# A minibinder against the chemotaxis protein CheW

CheW is an adaptor protein that couples bacterial chemoreceptors to the kinase CheA. The target here was a CheW from Planctomycetota, and the sequence used may represent a single domain of it.

Target sequence: MTSNGEGNPSTDSSSSGQEAYCTFRVSELLFGVAVRQVQEVLRSQRTTRVPLAPFSVHGLMNLRGQIVSAIDLRKQLGLDSLTKEQSDAMNVVIRTEDGPTSLMVDEIGDVIAVQSDRFETPPETLQGPPRELIRGAFKLENELLLILDTSCVIKFAA

The starting design was a minibinder of 64 residues: PEKYEQKYDYKKFKGLIEVLAEISLRMIEREYKEKNGKEVKFDIDIEVDDEKNEVTIIFKAIPQ

A model of the two together, with the target as the first chain:
Amino acid sequence: MTSNGEGNPSTDSSSSGQEAYCTFRVSELLFGVAVRQVQEVLRSQRTTRVPLAPFSVHGLMNLRGQIVSAIDLRKQLGLDSLTKEQSDAMNVVIRTEDGPTSLMVDEIGDVIAVQSDRFETPPETLQGPPRELIRGAFKLENELLLILDTSCVIKFAA
Amino acid sequence: PEKYEQKYDYKKFKGLIEVLAEISLRMIEREYKEKNGKEVKFDIDIEVDDEKNEVTIIFKAIPQ
Repeated sequence: MTSNGEGNPSTDSSSSGQEAYCTFRVSELLFGVAVRQVQEVLRSQRTTRVPLAPFSVHGLMNLRGQIVSAIDLRKQLGLDSLTKEQSDAMNVVIRTEDGPTSLMVDEIGDVIAVQSDRFETPPETLQGPPRELIRGAFKLENELLLILDTSCVIKFAA
Repeated sequence: PEKYEQKYDYKKFKGLIEVLAEISLRMIEREYKEKNGKEVKFDIDIEVDDEKNEVTIIFKAIPQ
């Protein structure tokens, strides 16, 4: 009787090693969200402002008949939200349990595969949006890939 | 002692400086150990130059 084709069960398949991130820039910083959470990436979209919306909600956009919130990540991160944003912003549409939500970003980067065991988390840091929006990071050759906590992004836009 | 620096626009990044510094510290210590085979702790100094609108995060090896 031969063993199953896998051979060695101690090879932990959950450490299949690699995770892929859709990357994008907000200011000079490189951020990522798991590719499986990204529905689509869009060029700048028209938005309608919402009176009394939370400060980081830029407005609403119409995505093929569906109304989707557009969240201004520069504002959530406390970065300078100057200027070029309306015509130059890109939209990373992510899946959430309440439907799609758009993240407004400055530029789209590559999809990057990284070794999951190289992930570093901040231990204890500032309370509030700057710290909580960053789940952790990977070291790339010349910069950090900061992994966005999309649950916190949604929470702080509510 | 070994030293590493990062510079950022102060007004733009001041809300993120501590999280960037702490993540970078962990990365620097990890890379140092992998490259040199020895654990070395680093200290963080943060210097703000208001006239230039600059903040510098400085990582210095702590003498063993």

The site on the target brought together helix, strand and loop residues from separate parts of the chain: S27 to L29, L77 to D80, and a series between R118 and L146. All structures and binding effects described here were computed, and none was measured.

Each step made one or more changes to the best design so far, called the incumbent, and only a predicted improvement was carried forward. The starting design could not be placed on the target with confidence.

## Step 1: E18P

Proline replaced E18 in the binder's first helix, a residue with no assignable contacts while the pose was uncertain. Scored against the target, the variant showed about the same predicted affinity, and it was not kept.

Binder P18 lay against target L126. Proline offers a nonpolar ring but tends to disturb a helix, so a benefit and a cost may have cancelled.

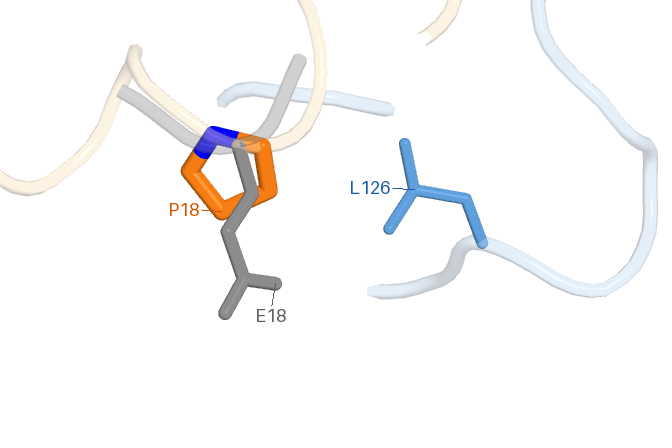
E18P is shown beside target L126, with the old side chain in gray, the new one in orange and the target in blue. Here and below, any dashes link polar atoms that lie close in one sampled model; the discussion ignores those that don't recur across predictions.

## Step 2: R26T

Binder R26, in the same helix and likewise without known partners, became threonine. Computed against the incumbent, the outcome was negative for binding, and arginine stayed.

The variant had no reliable pose either, so contacts could not explain the loss. Threonine's low preference for helices may have contributed.

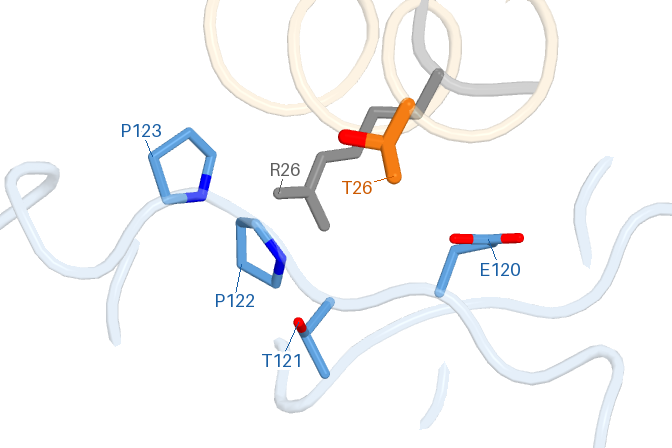
R26T is shown with target E120, T121, P122 and P123.

## Step 3: M27I

Isoleucine replaced M27, another residue of the binder's helix whose contacts were undefined. The M27I variant was predicted to be a far stronger binder than the incumbent and took its place.

The complex now had a credible pose, with binder I27 resting on target E120 and K139. Charged residues also carry stretches of hydrocarbon, and a compact, branched side chain probably settled against these more readily than flexible methionine.

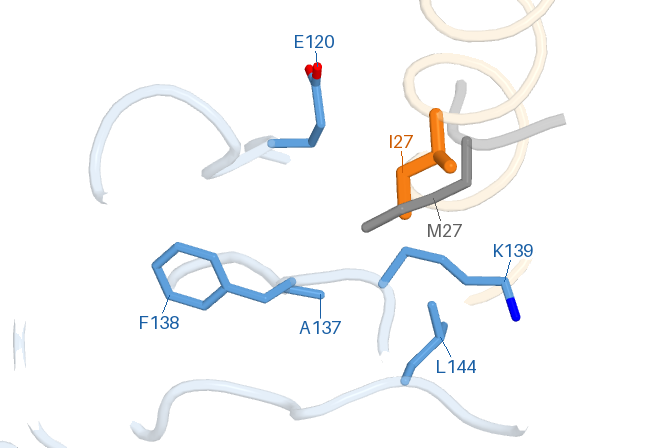
M27I is shown with target E120, A137, F138, K139 and L144.

## Step 4: D43K

D43, on the binder's second strand and without lasting contact with the target, became lysine. The predicted effect on binding was favorable, and K43 joined I27 in the incumbent.

The lysine found no steady partner, although binder R26 gained packing against target T121. Reversing the charge may have acted indirectly, through the binder's fold or its overall electrostatics.

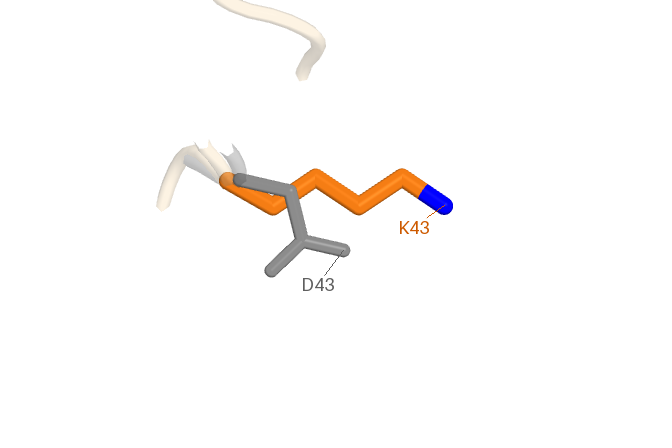
D43K is shown with no target residue near enough to draw.

## Step 5: E34D

Binder E34, a helix residue that formed a salt bridge with target R118, was shortened to aspartate. The variant showed a large loss in predicted affinity and was set aside.

D34 made no steady contact with the target. Elsewhere, binder L16 and V19 lost their packing on target L79 and L126, respectively, and binder R30 lost its hydrogen bond to the target R118 backbone. Aspartate kept the charge but apparently lacked the reach, and the missing bridge may have loosened the whole helix.

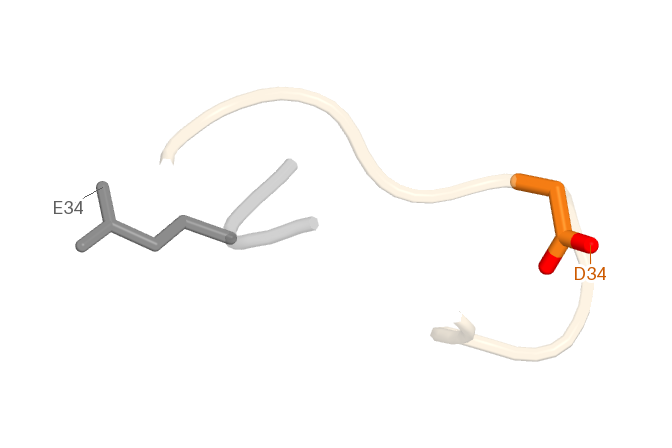
E34D is shown with the old binder laid onto the new pose and no target residue near enough to draw.

## Step 6: I23R

Arginine replaced binder I23, which projected from the helix onto target P122, G136 and A137. The computed outcome was negative for binding, leaving the incumbent in place.

The binder adopted a different pose, in which R23 touched target L60 and hydrogen-bonded to target S69 and the I67 backbone. A long, charged side chain was probably hard to accommodate on the original nonpolar patch.

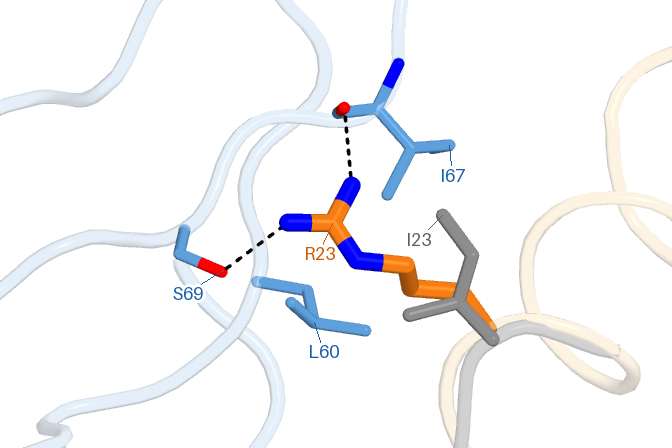
I23R is shown with target L60, I67 and S69, with the old binder laid onto the new pose.

## Step 7: I27L and R30K

Two helix residues changed together, I27 to leucine and R30 to lysine. Binder I27 had rested on target E120 and K139. Binder R30 had formed a salt bridge with target E120, hydrogen-bonded to the backbone of target D117 and R118, and lain against R118 despite their like charges. The double variant was predicted to bind far more weakly than the incumbent, and neither change was kept.

L27 touched the same partners as before. K30 kept the salt bridge and the bond to target D117 and packed against target E120, but lost the contacts with R118. Lysine cannot spread hydrogen bonds as arginine's flat guanidinium group does, which may have mattered, though the altered shape at position 27 could also have been responsible.

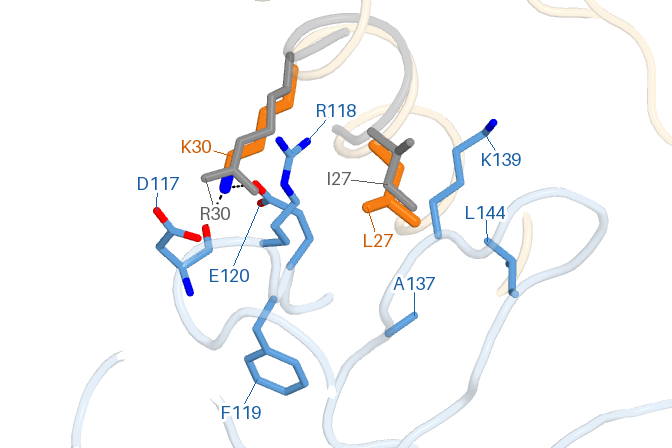
R30K and I27L are shown with target D117 to E120, A137, K139 and L144.

## Step 8: F13L and E31Y

Binder F13, a loop residue lying against target E28, L29 and L79, became leucine. Binder E31, which only grazed target R118 and K139 from the helix, became tyrosine. The modelled effect on binding was strongly detrimental, and the incumbent stood.

L13 no longer reached target L79, and Y31 had no steady partner. Binder D9 gained a backbone hydrogen bond to target E28, but binder K12 lost its salt bridge to that residue, and binder V19 left target P122 and I134. The aromatic ring may have helped seat the loop, although the two changes were not tested separately.

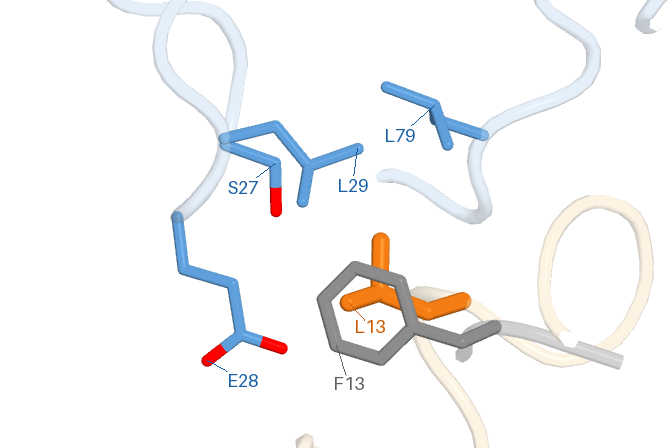
F13L is shown with target S27, E28, L29 and L79.

## Step 9: R26K and E31D

Lysine replaced binder R26, which had touched target T121 and P123 and hydrogen-bonded to both the backbone and side chain of T121. Further along the helix, aspartate replaced binder E31, at the fringe of target R118 and K139. Scored against the target, the pair gave a gain in predicted affinity, and both changes entered the incumbent.

K26 kept the backbone bond and packed against target E120, while D31 formed a salt bridge with target R118. Binder L16 lost contact with target L79, and binder R30 lost its bond to target D117. The shorter acid may have presented its charge more suitably, but this step alone could not divide the credit.

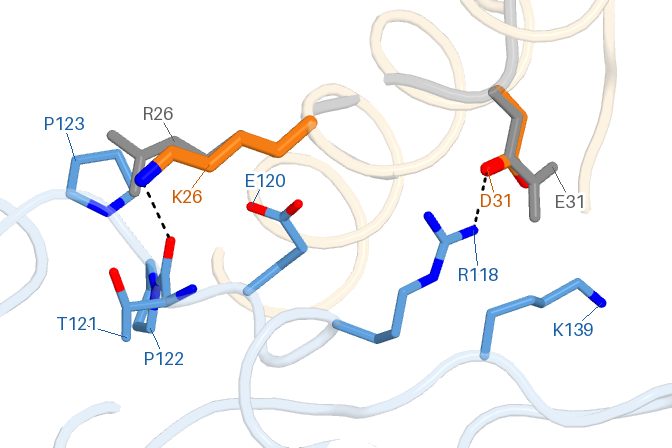
R26K and E31D are shown with target R118, E120 to P123 and K139.

## Step 10: Q6K

Q6, on the binder's first strand and without a steady target partner, became lysine. Computed against the incumbent, the outcome was essentially flat, and the change was dropped.

K6 did not engage the target either. Binder L16 regained its contact with target L79, with no evident benefit.

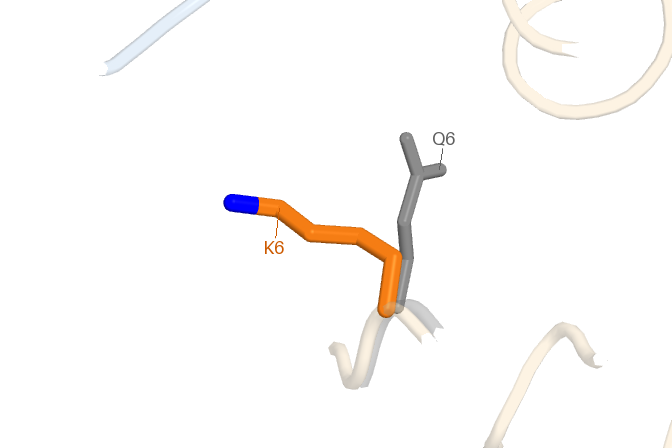
Q6K is shown with no target residue near enough to draw.

## Step 11: I23V and E34R

In the binder's helix, valine replaced I23, which sat on target P122, G136 and A137, and arginine replaced E34, which paired with target R118. This variant was predicted to be a weaker binder than the incumbent and was not retained.

V23 lost touch with target G136. R34 lay against target R118, putting like charges where a salt bridge had been, and binder R30 gained packing on target E120. Thinner packing at position 23, charge repulsion or both could have caused the loss.

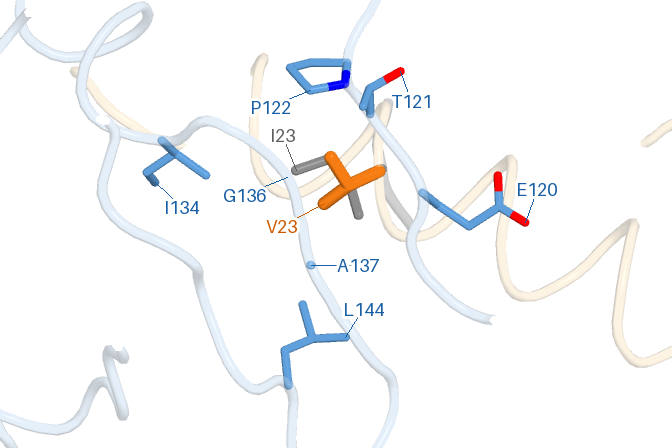
I23V is shown with target E120 to P122, I134, G136, A137 and L144.

## Step 12: D45E

Binder D45, on the second strand with no persistent target contact, was lengthened to glutamate. The predicted effect on binding was about neutral, so aspartate remained.

E45 also stayed out of the interface, where an extra methylene group presumably had little to offer.

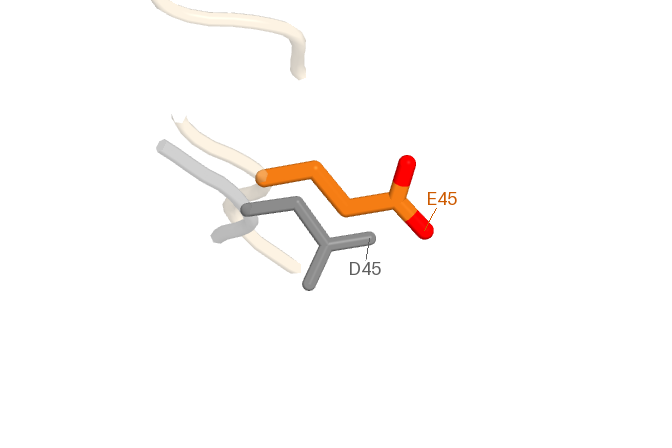
D45E is shown with no target residue near enough to draw.

## Step 13: I23F

Phenylalanine replaced binder I23 at the helix's contact with target P122, G136 and A137. The variant showed a large loss in computed affinity and was discarded.

The ring kept those partners and added target T121 and I134. Binder L16 regained target L79, and binder K26 gained a hydrogen bond to target T121. However, binder V19 and L20 came away from target P122 and L146, respectively, and binder K12 lost its bond to target S27. The bulky ring probably shifted the helix at its neighbors' expense.

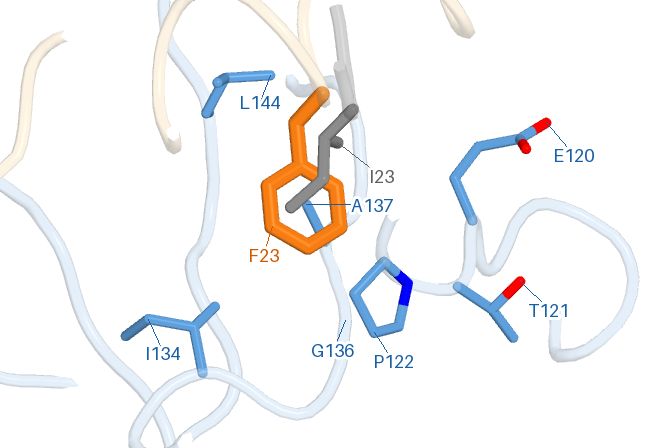
I23F is shown with target E120 to P122, I134, G136, A137 and L144.

## Step 14: R30H

Histidine replaced binder R30, the helix residue that lay along target R118, bonded to its backbone and formed a salt bridge with target E120. The computed outcome was strongly negative for binding, and arginine was retained.

The binder could no longer be placed reliably. Histidine is shorter and mostly uncharged, so it was unlikely to span both partners. Together with step 7, this suggested a need for arginine's reach and hydrogen-bonding geometry.

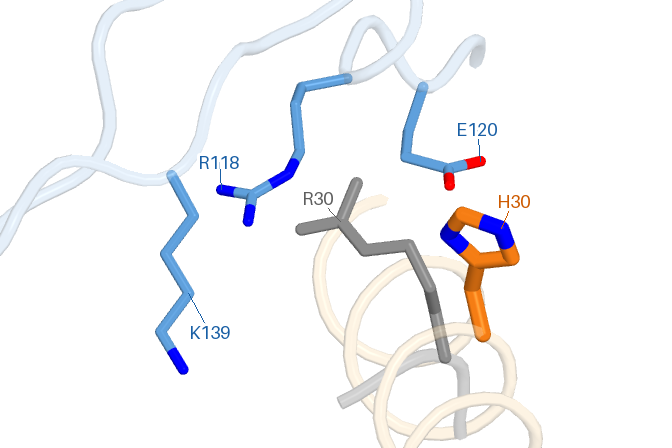
R30H is shown with target R118, E120 and K139.

## Step 15: I23Y

Binder I23, facing target P122, G136 and A137 from the helix, became tyrosine. The I23Y variant was predicted to be a far weaker binder than the incumbent and was rejected.

Y23 additionally touched target T121, P123, L126 and I134 and hydrogen-bonded to the backbone of I134 and G136. Binder K26 gained polar contacts with target E120 and T121, and binder L16 reached target L79. Yet binder V19 lost target P122 and I134, and binder K12 lost its bond to target S27. As with phenylalanine, wider contact seemed to come with a poorer overall fit.

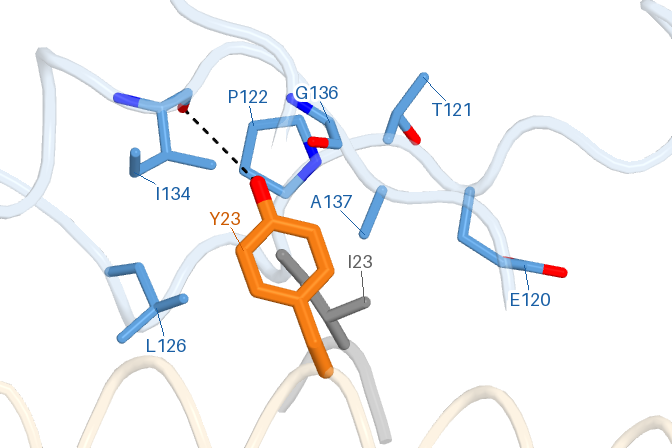
I23Y is shown with target E120 to P122, L126, I134, G136 and A137.

## Step 16: I23L

Binder I23 was exchanged for its isomer leucine, again opposite target P122, G136 and A137. The expected effect on binding was roughly neutral, and isoleucine stayed.

L23 preserved these contacts and added target T121. The patch apparently tolerated different branching when size and aliphatic character were conserved.

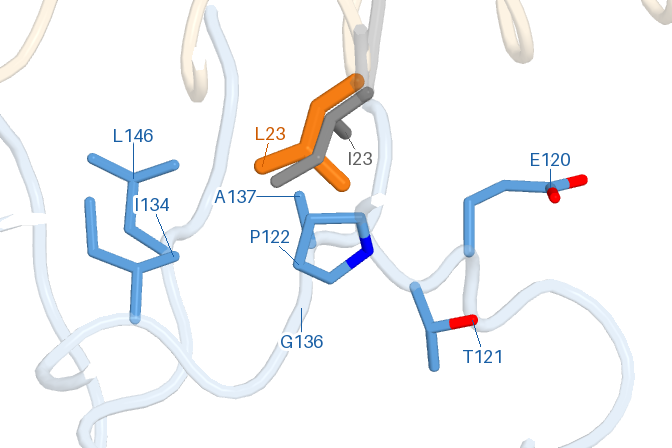
I23L is shown with target E120 to P122, I134, G136, A137 and L146.

## Step 17: K12W

Tryptophan replaced binder K12, a loop residue that hydrogen-bonded to target S27, formed a salt bridge with target E28 and leaned on target L79. Scored against the target, the variant showed a steep fall in predicted affinity and was not kept.

No dependable pose remained. Lysine had supplied both a slender hydrocarbon stem and a charged tip, a combination that a broad, neutral ring probably could not replace.

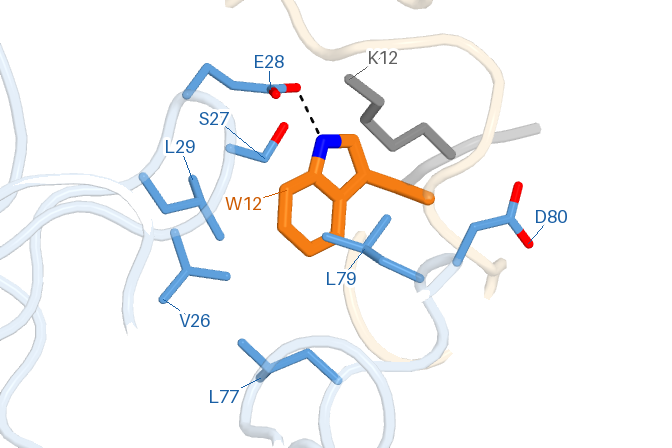
K12W is shown with target V26 to L29, L77, L79 and D80.

## Step 18: K26R

Binder K26, which touched target E120 and bonded to the target T121 backbone from the helix, was returned to arginine. Computed against the incumbent, the outcome was negative for binding, and lysine remained.

R26 kept both interactions and added packing on target P123 and a hydrogen bond to the T121 side chain, while binder R30 gained packing on target E120. These contacts did not explain the loss. The reversal did isolate one change from step 9, showing that the predictions preferred lysine when binder D31 was present.

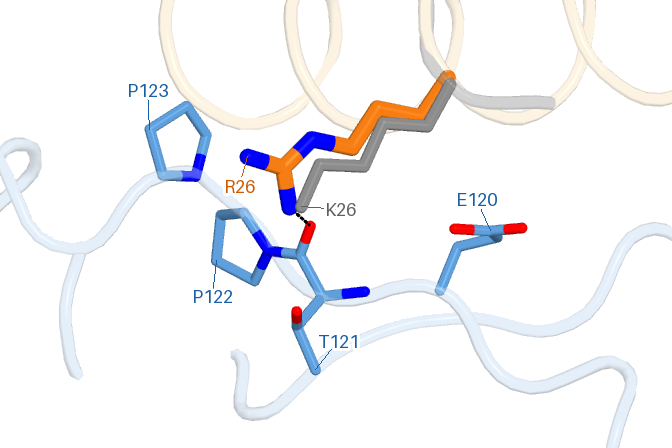
K26R is shown with target E120, T121, P122 and P123.

## The resulting design

The best design overall was the incumbent from step 9, carrying R26K, M27I, E31D and D43K. It was predicted to bind far better than the start, through a confidently modelled interface.

Final sequence: PEKYEQKYDYKKFKGLIEVLAEISLKIIERDYKEKNGKEVKFKIDIEVDDEKNEVTIIFKAIPQ

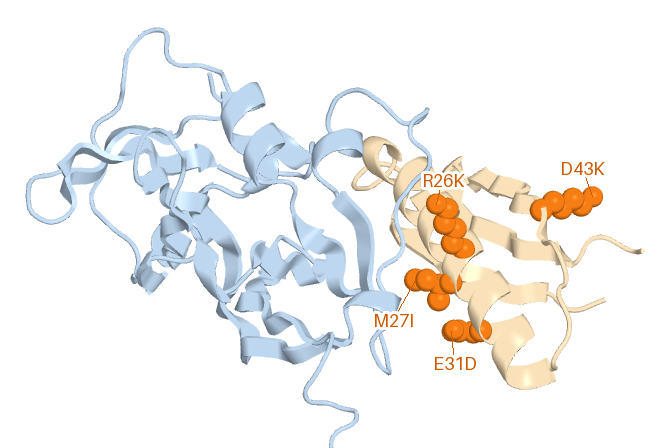
The whole final complex is shown with the target in pale blue, the binder in pale orange and the side chains that differ from the start as orange spheres.

## What this target wants from a binder

The predictions favored a helix with a closely fitted aliphatic face. Binder L16, V19, L20 and I23 covered target P122, L126, P130, I134, G136, A137 and L146. Position 23 suited isoleucine or leucine, and position 27 did far better with isoleucine than with methionine. Alongside, binder E18 and E22 lay against target L126, with E18 also pairing with target R131.

Charged contacts flanked this face. On one side, the favored binder used K26 for the target T121 backbone, R30 for target E120 and the R118 backbone, and D31 and E34 for the charge of target R118. On the other, binder K12 and F13 held a loop against target S27 to L29 and L79. Away from the interface, lysine was preferred to aspartate at binder position 43.

The predictions argued against aromatic rings or arginine at binder position 23, a shortened acid at 34, histidine at 30 and tryptophan at 12. They favored side chains of matching size, reach and charge over those that simply touched more of the target.